# Design review: an antibody Fv against a bacterial tetratricopeptide repeat protein

The target was a bacterial tetratricopeptide repeat protein, or possibly one domain of it.

Target sequence: MIRRVATVVVALALLGCSCAGREASKAIEKADRAYQAEQYDQARAGYEEVLRRWPNSDAAIRAEEGLERLAKVGATPTPDSP

Starting Fv: VH: QVQLQESGAELVRPGASVKLSCKASGYTFGNNEINWVKQRPGQGLEWIGNIDLDSGDTNYNQKFKDKATLTVDKSSNTAYIQLSSPTSEDSAVYYCTRLYLGIFYWGQGTTLTVSA VL: DIQLTQSPALMSASPGEKVTMTCSASSSVHLLYWYQQKPRSSPKPWIYLKSNLASGVPARFSGSGSGTSYSLTISSMEAEDAATYYCQQESYYRSTFGGGTKLELK

The predicted pose of the binder on its target:
Amino acid sequence: MIRRVATVVVALALLGCSCAGREASKAIEKADRAYQAEQYDQARAGYEEVLRRWPNSDAAIRAEEGLERLAKVGATPTPDSP
Amino acid sequence: QVQLQESGAELVRPGASVKLSCKASGYTFGNNEINWVKQRPGQGLEWIGNIDLDSGDTNYNQKFKDKATLTVDKSSNTAYIQLSSPTSEDSAVYYCTRLYLGIFYWGQGTTLTVSA
Amino acid sequence: DIQLTQSPALMSASPGEKVTMTCSASSSVHLLYWYQQKPRSSPKPWIYLKSNLASGVPARFSGSGSGTSYSLTISSMEAEDAATYYCQQESYYRSTFGGGTKLELK
Repeated sequence: MIRRVATVVVALALLGCSCAGREASKAIEKADRAYQAEQYDQARAGYEEVLRRWPNSDAAIRAEEGLERLAKVGATPTPDSP
Repeated sequence: QVQLQESGAELVRPGASVKLSCKASGYTFGNNEINWVKQRPGQGLEWIGNIDLDSGDTNYNQKFKDKATLTVDKSSNTAYIQLSSPTSEDSAVYYCTRLYLGIFYWGQGTTLTVSA
Repeated sequence: DIQLTQSPALMSASPGEKVTMTCSASSSVHLLYWYQQKPRSSPKPWIYLKSNLASGVPARFSGSGSGTSYSLTISSMEAEDAATYYCQQESYYRSTFGGGTKLELK
């Protein structure tokens, strides 16, 4: 019982981490593509989503770097803008 | 533009049901959550929880799990907070907030007074 | 949930003094925000995403930090800076606030 429960929990955690890792990788790549296309509001939203949803991922490190790049280009959020 | 319009001030008797509203309007970019924040007179800010305006999915601060119920009317883009069995401890300003491109926008706040 | 501890709870500064207040998190955070609140007013976004000044915030304000340790600094105190400052974090769509630092003009 305890070993089976621990194994299931570990397997679910690994599967969750693996699925989360793929989702996080897709999300950060999408945000980086938006950045490269100079769609800075879209890139910012994408980096923020990575940090909110997968804060303990490698993608989160890349998302922090992406937000730093956005700050350096002087891109600021454009609230209230259609 | 991002706008949050909260319902007006309320004065209620202890135990009387109360439901506050927050209507969201304006442009949004990927973020659909409305957050609720409580502030008692002279006290700090407490996060109550949030609700997704599209899905109705909720997250609650454990402290408020048995006090607050968050709902949404998707057709009017309005979030609600219902407070169960209000007491004087529930007298506070209730803010709704929404994240948009790195900044949380705040409604004007709704003052709730629960008579002693 | 991640706890935010602000220090000091209360401080005072004379005009022209450098002011530094801190926000410590119980575990590492990425999304950290600061608010300024004056009596009878709603909190105002002040610093977002750790170090970016919100619109209209004077350049004498700065934010810094990473991981579990964050600071708000005023390079030279002005009378109008007397207020309560709150930090906020968000992780996994859940937010927490610090207890606040009340800054008074000496």

Binder residues are marked HC (heavy chain) or LC (light chain), and unmarked residues are the target's. Numbering is sequential along each chain and follows no antibody scheme.

The site spanned a helical surface from Asp41 to Leu67, including a loop at Pro55 and Asn56, and the proline-rich tail around Pro77 and Pro79. Nothing was measured in the lab: every structure and outcome was a computational prediction. Each mutant was built on the baseline, the best design up to that point, and compared with it.

## 1. HC Y27F, HC L99E and LC L31Y

For this binder, HC Y27F, HC L99E and LC L31Y together greatly hindered predicted binding. HC Tyr27 had only grazed Ser81, while HC Leu99 lay against Arg52 and LC Leu31 against Leu51 and Arg52. The mutant could not be placed reliably on the target, and no single mutation could be blamed.

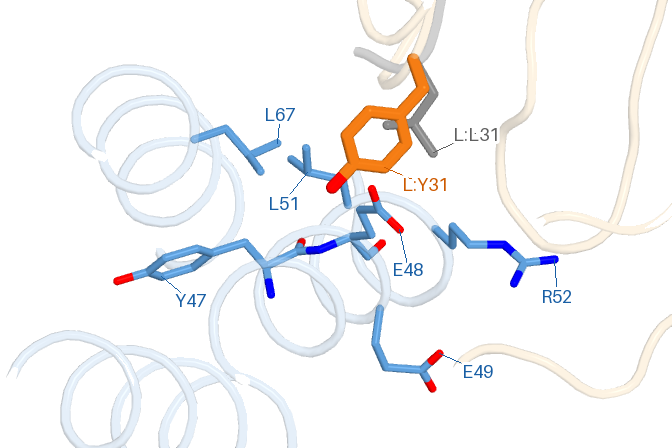
LC L31Y near Leu51 and Arg52, overlaid on the baseline pose, with the old side chain gray, the new one orange and target residues blue. Throughout, dashed lines are the polar contacts of just the one model drawn; a bond that most other predictions lack is treated as absent in the text.

## 2. LC L31N

Next to the baseline, the LC L31N mutant was predicted to bind far worse. No dependable pose emerged. Asparagine is close to leucine in size but polar, so it probably suited the nonpolar surface of Leu51 and the Arg52 stem poorly.

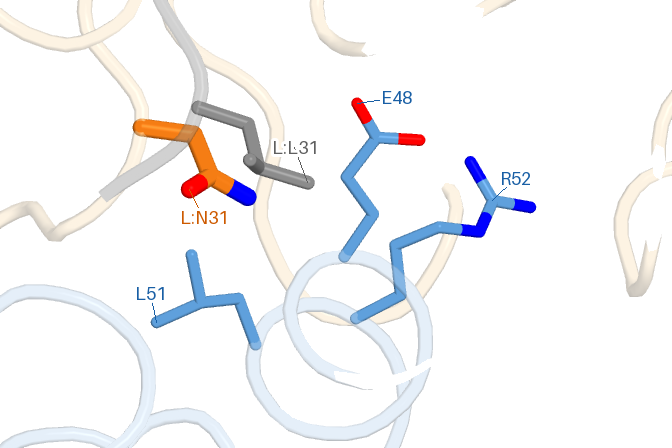
LC L31N with Glu48, Leu51 and Arg52.

## 3. HC Y100Q, HC L101G and LC L31D

The predicted affinity of the HC Y100Q, HC L101G and LC L31D mutant came out far behind the baseline. HC Tyr100 had rested on Pro79, and HC Leu101 on Asp41 and Pro77. The mutations stripped away nonpolar surface and put a charge where Leu51 had met LC Leu31. Any of these could have left the pose as uncertain as it was.

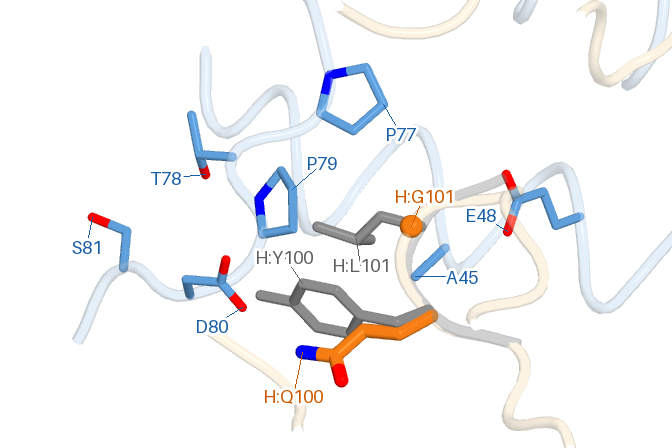
HC L101G and HC Y100Q overlaid on the baseline pose, near Glu48, Pro77 and Pro79.

## 4. LC L31V

LC L31V sharply weakened modelled binding, again leaving no trustworthy pose. Valine is hydrophobic, but shorter than leucine and branched nearer the backbone. Taken with the asparagine result, this suggested that meeting Leu51 and Arg52 took leucine's reach and shape as well as its nonpolar character.

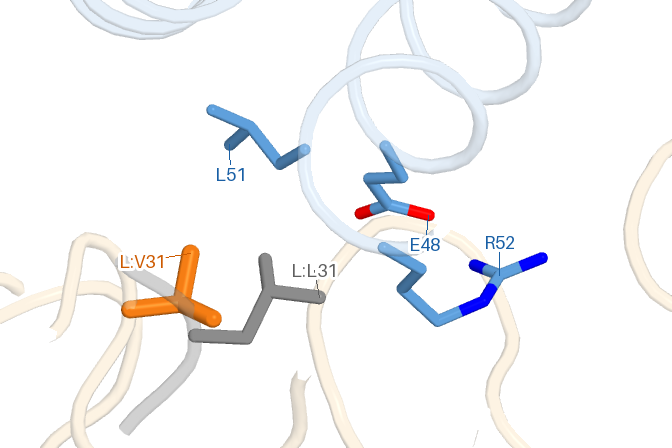
LC L31V beside Glu48, Leu51 and Arg52.

## 5. HC L101W

The HC L101W mutant was predicted to bind far better than the baseline. Tryptophan kept leucine's contacts with Asp41 and Pro77, reached Arg44 and added a hydrogen bond to Asp41. Its broad ring, which can lie against arginine and proline, probably filled this space more fully.

Elsewhere, HC Leu99 drew away from Arg52, and LC His30 traded its close fit against Glu64 for one against Ala60. The mutant became the baseline.

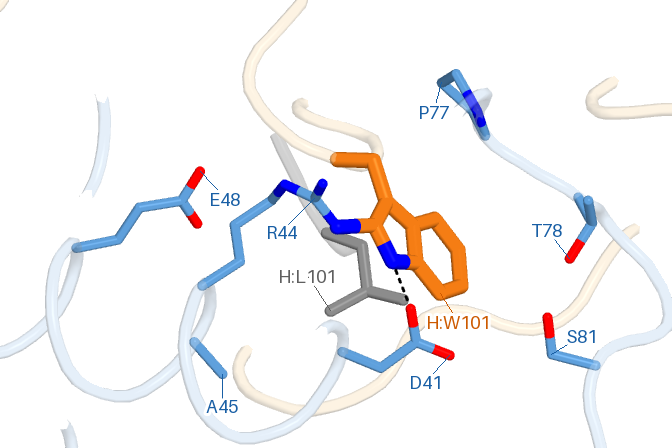
HC L101W among Asp41, Arg44, Glu48 and Pro77.

## 6. HC N32D, HC L99T and LC E90D

With HC N32D, HC L99T and LC E90D, computed affinity came out ahead of the baseline. HC position 32 made no lasting contact before or after, and HC Thr99 gave up leucine's marginal touch on Glu48 and Arg52. LC Asp90, though shorter than glutamate, kept the salt bridge to Arg52.

The pose shifted. HC Trp101 left Asp41 for Leu67, HC Tyr100 met Arg44, and HC Phe29 gained a backbone hydrogen bond to Arg44, while HC Gly102 lost its bond to Glu48. The new seating may explain the gain, but no mutation could be credited alone. All three were carried forward.

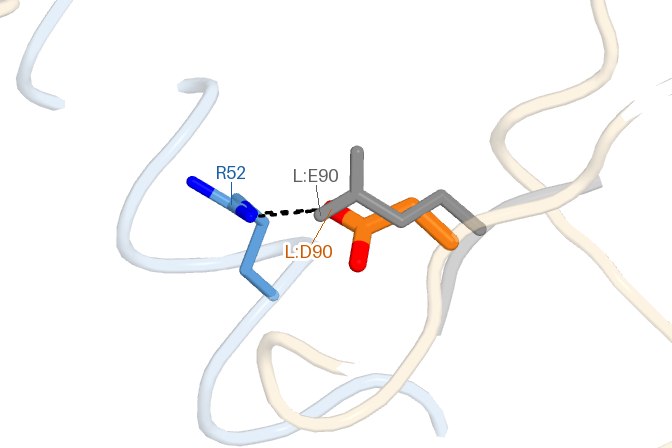
LC E90D next to Arg52.

## 7. HC T28N and LC L32F

For this binder, HC T28N with LC L32F helped predicted binding. Neither position held a steady contact before or after. LC Leu31 regained its fit against Arg52, hinting at an indirect effect on the loop, but the contacts explained little more. Both mutations joined the baseline.

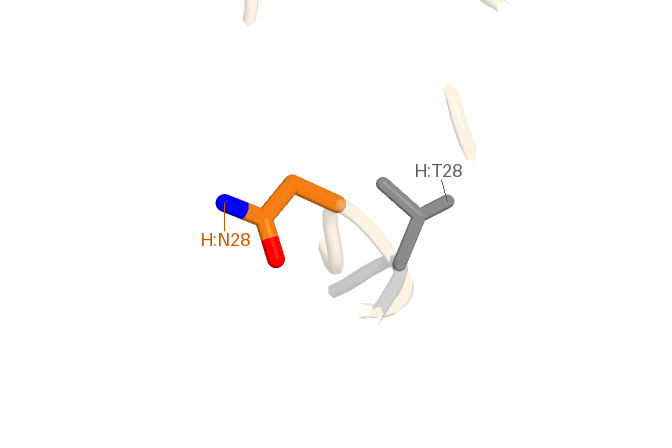
HC T28N, with no target residue close enough to draw.

## 8. HC W101L

Next to the baseline, the HC W101L mutant was expected to bind much worse. By now the tryptophan nestled among Arg44, Leu67, Leu70, Ala71, Thr76 and Pro79 and hydrogen-bonded to the Pro77 backbone. Leucine reached only Arg44 and Pro77, and HC Tyr100 also lost its bond to the Pro77 backbone. The reversal supported the idea that a large ring was needed to span helices and tail.

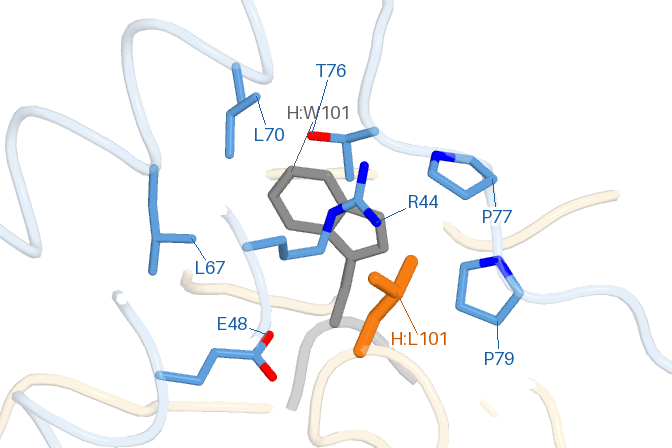
HC W101L with Arg44, Leu67, Leu70, Pro77 and Pro79.

## 9. HC Y100V, LC Y92M and LC Y93R

The modelled affinity of the HC Y100V, LC Y92M and LC Y93R mutant fell far behind, and its placement was unreliable. HC Tyr100 had lain along Arg44 and Pro77 to Pro79. LC Tyr92 had covered Pro55 and hydrogen-bonded to Asn56, and LC Tyr93 had leaned on Arg52 and Arg53. Losing the rings, or bringing a positive charge near those arginines, could each have contributed.

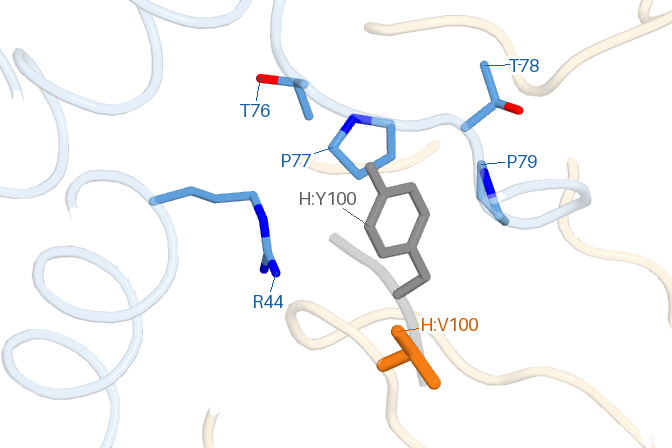
HC Y100V near Arg44 and Thr76 to Pro79.

## 10. LC A54Q

LC A54Q was roughly neutral for predicted binding. Alanine had just brushed Pro79 and Ser81, and glutamine made no stable contact. HC Tyr105 lost its hydrogen bond to the Asp80 backbone at little apparent cost, suggesting that this edge of the site was forgiving. The baseline stayed unchanged.

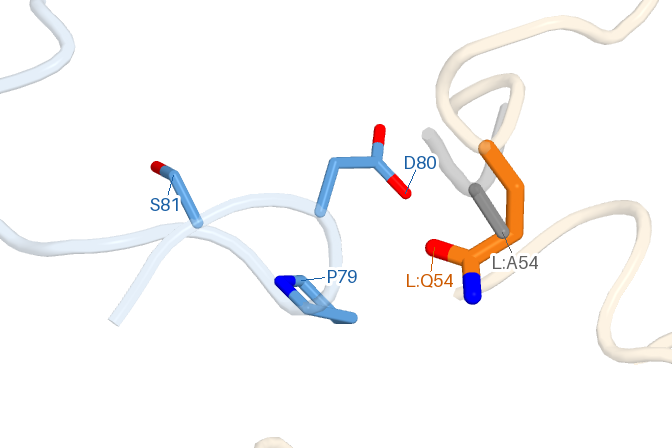
LC A54Q beside Pro79, Asp80 and Ser81.

## 11. HC Y100D and LC D90R

The HC Y100D and LC D90R mutant was predicted to bind far worse than the baseline and found no credible pose. Aspartate could hardly replace the HC Tyr100 ring along the prolines, and LC Arg90 put a positive charge where an acid had paired with Arg52. Either change might have sufficed.

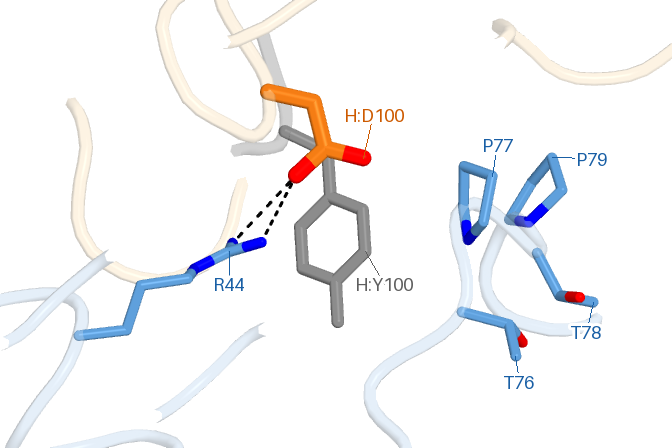
HC Y100D with Arg44, Pro77, Thr78 and Pro79.

## 12. LC L49K and LC N52K

With LC L49K and LC N52K, expected affinity came out far behind the baseline. LC Leu49 had sat against Leu67, while LC Asn52 had skimmed Glu68 and Ala71. Lysines might seem to suit nearby Glu64 and Glu68, yet the pose became uncertain. Putting a charge against hydrophobic Leu67 was a plausible cause, though it was not tested alone.

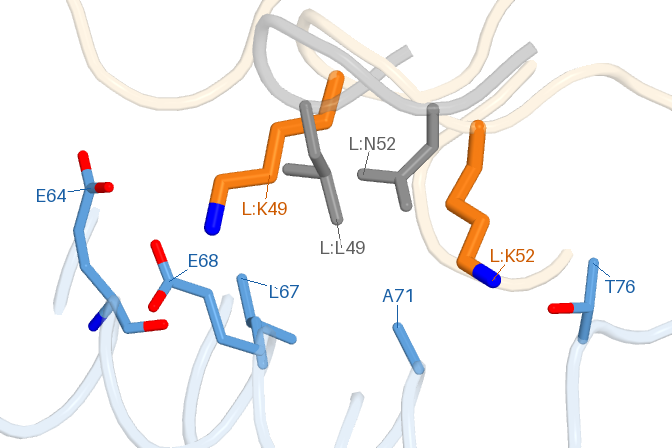
LC L49K and LC N52K near Glu64, Leu67, Glu68 and Ala71.

## 13. HC Y105F, LC K50L and LC Y92F

Together, HC Y105F, LC K50L and LC Y92F strongly hindered computed binding. HC Phe105 lost tyrosine's hold on Pro79, Asp80 and Pro82, and LC Leu50 could not form lysine's salt bridge to Glu64. LC Phe92 kept Pro55 and the backbone bond with Arg52 but, lacking a hydroxyl, lost the bond to Asn56.

The pose moved, and HC Trp101, HC Ile103 and LC Tyr48 all came away from Pro79. The lost polar groups may jointly have held the Fv in register.

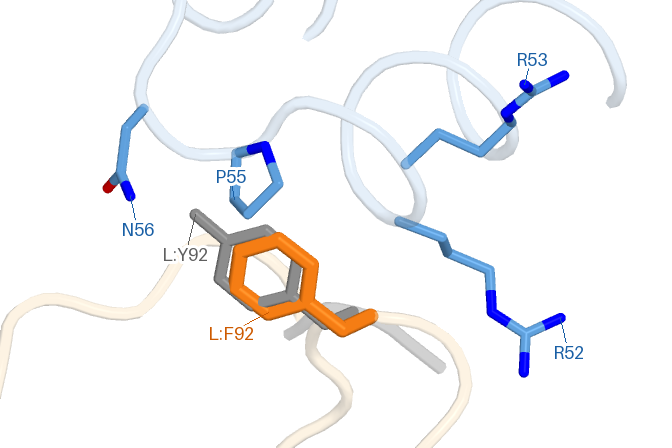
LC Y92F with Arg52, Arg53, Pro55 and Asn56.

## 14. HC Y100L, HC Y105H and LC Y92N

Next to the baseline, the HC Y100L, HC Y105H and LC Y92N mutant was modelled as binding far worse, with no convincing pose. Each tyrosine had lain against proline, the HC pair on the tail and LC Tyr92 on Pro55. Smaller side chains probably covered those rings less well, but their separate effects were unknown.

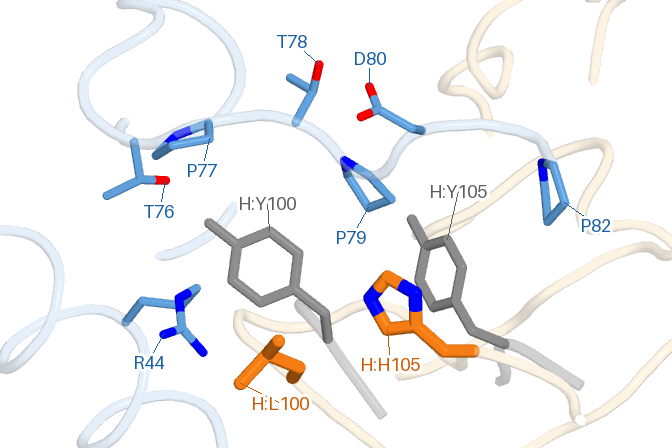
HC Y100L and HC Y105H overlaid on the baseline pose, near Arg44, Pro77, Pro79 and Pro82.

## 15. HC E33K and HC I103Y

The predicted affinity of the HC E33K and HC I103Y mutant trailed the baseline by a wide margin. HC Lys33 lost glutamate's salt bridge to Arg52, while HC Tyr103 still touched Pro79 as isoleucine had. In a shifted pose, HC Phe29 met Asp41 and HC Tyr100 lost Arg44, Pro77 and Pro79. Charge reversal was a likely cause, although the bulkier HC Tyr103 may also have displaced the tail.

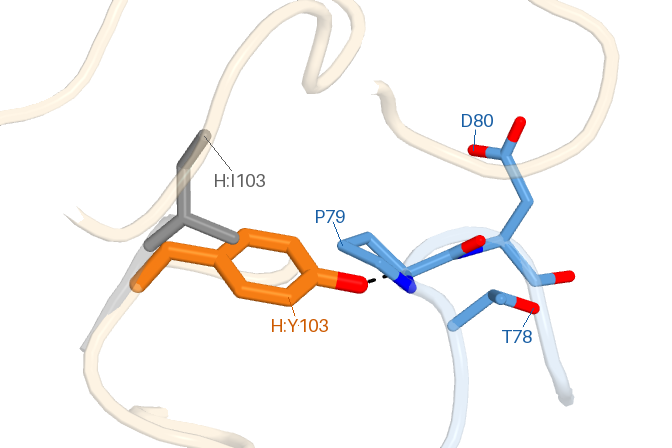
HC I103Y beside Thr78, Pro79 and Asp80.

## 16. HC E33D and HC W101L

For this binder, HC E33D with HC W101L greatly hindered predicted binding. HC Asp33 preserved the Arg52 salt bridge, but HC Leu101 retained only Arg44 from tryptophan's pocket, and HC Tyr100 slipped off Pro79. Since HC W101L alone had caused a large loss, this said little about the shorter acid.

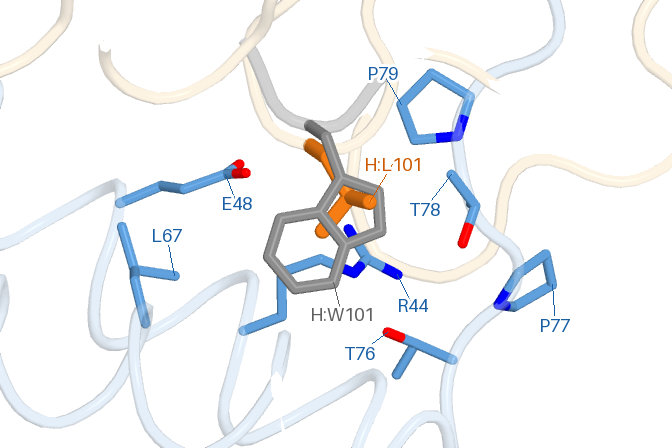
HC W101L among Arg44, Glu48, Leu67, Pro77 and Pro79.

## 17. HC F29Y

The HC F29Y mutant was predicted to bind worse than the baseline. Tyrosine kept the backbone hydrogen bond to Arg44 and added contacts with Asp41, Gln42 and Ala45. However, the pose changed: HC Trp101 left Leu67 for Tyr40, Asp41 and Ala75, and HC Tyr100 lost Arg44 and its bond to Pro77. The local gains apparently did not repay the disturbance to CDR-H3.

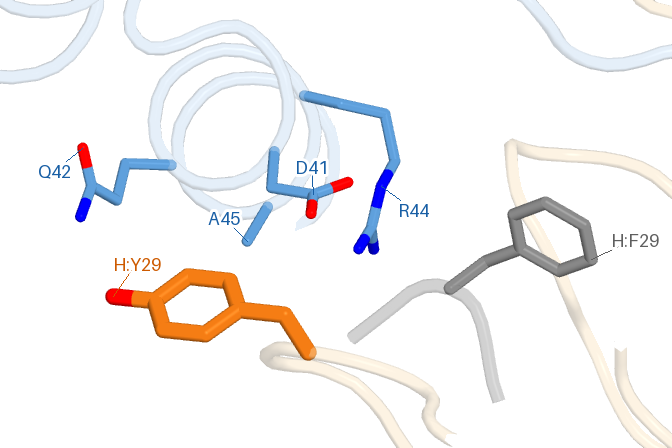
HC F29Y near Asp41, Gln42, Arg44 and Ala45, with the baseline binder overlaid on the new pose.

## 18. HC F29M, LC H30D and LC Y93F

With HC F29M, LC H30D and LC Y93F, computed affinity came out far behind the baseline, and the pose was unresolved. HC Phe29 had bonded to Arg44 through its backbone, and LC Tyr93 had lain on Arg52 and Arg53. LC His30 had fitted against Leu51, Pro55 and Ala60, hydrogen-bonding to Glu64 and the Pro55 backbone. Aspartate there could repel Glu64, though that change was not isolated.

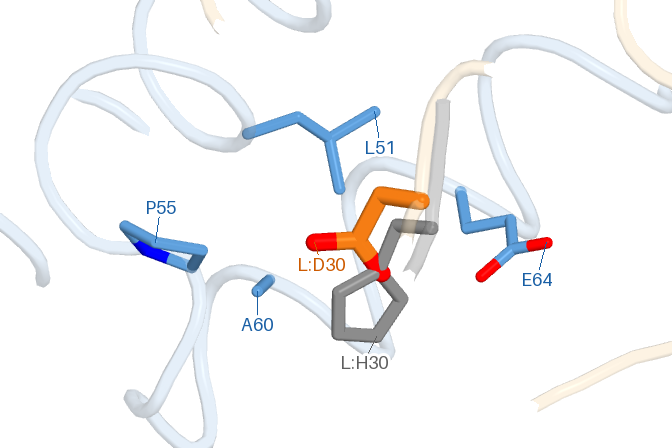
LC H30D overlaid on the baseline pose, with Leu51, Pro55, Ala60 and Glu64.

## The best design and what the target favors

The best design was mutant 7, carrying HC T28N, HC N32D, HC L99T, HC L101W, LC L32F and LC E90D. It was predicted to bind far better than the starting Fv, with a confidently modelled interface.

Final Fv: VH: QVQLQESGAELVRPGASVKLSCKASGYNFGNDEINWVKQRPGQGLEWIGNIDLDSGDTNYNQKFKDKATLTVDKSSNTAYIQLSSPTSEDSAVYYCTRTYWGIFYWGQGTTLTVSA VL: DIQLTQSPALMSASPGEKVTMTCSASSSVHLFYWYQQKPRSSPKPWIYLKSNLASGVPARFSGSGSGTSYSLTISSMEAEDAATYYCQQDSYYRSTFGGGTKLELK

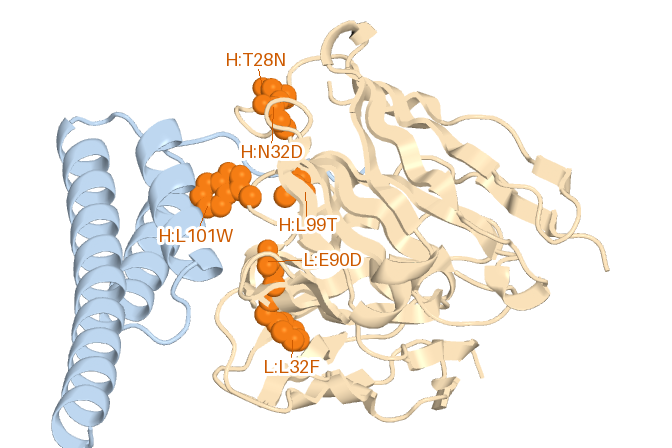
The final complex, with the target pale blue, the binder pale orange and side chains that differ from the start as orange spheres.

Most clearly, the predictions favored tryptophan at HC 101, spanning Arg44, Leu67, Leu70 and the tail, and leucine at LC 31 against Leu51 and Arg52. Phenylalanine was preferred to tyrosine at HC 29. Single mutations supported each of these choices.

The remaining preferences were inferred from contacts and combined mutations. The models favored acids at HC 33 and LC 90 for Arg52, and LC His30 and LC Lys50 for Glu64. They also favored LC Leu49 against Leu67, tyrosines at HC 100, HC 105 and LC 92 against the prolines, and LC Tyr93 along Arg52 and Arg53.

On these predictions, the changes to avoid were positive charge facing Arg52, an acid facing Glu64, smaller or polar side chains at the hydrophobic contacts, and added peripheral contacts that pull CDR-H3 from its seat between the helices and the tail.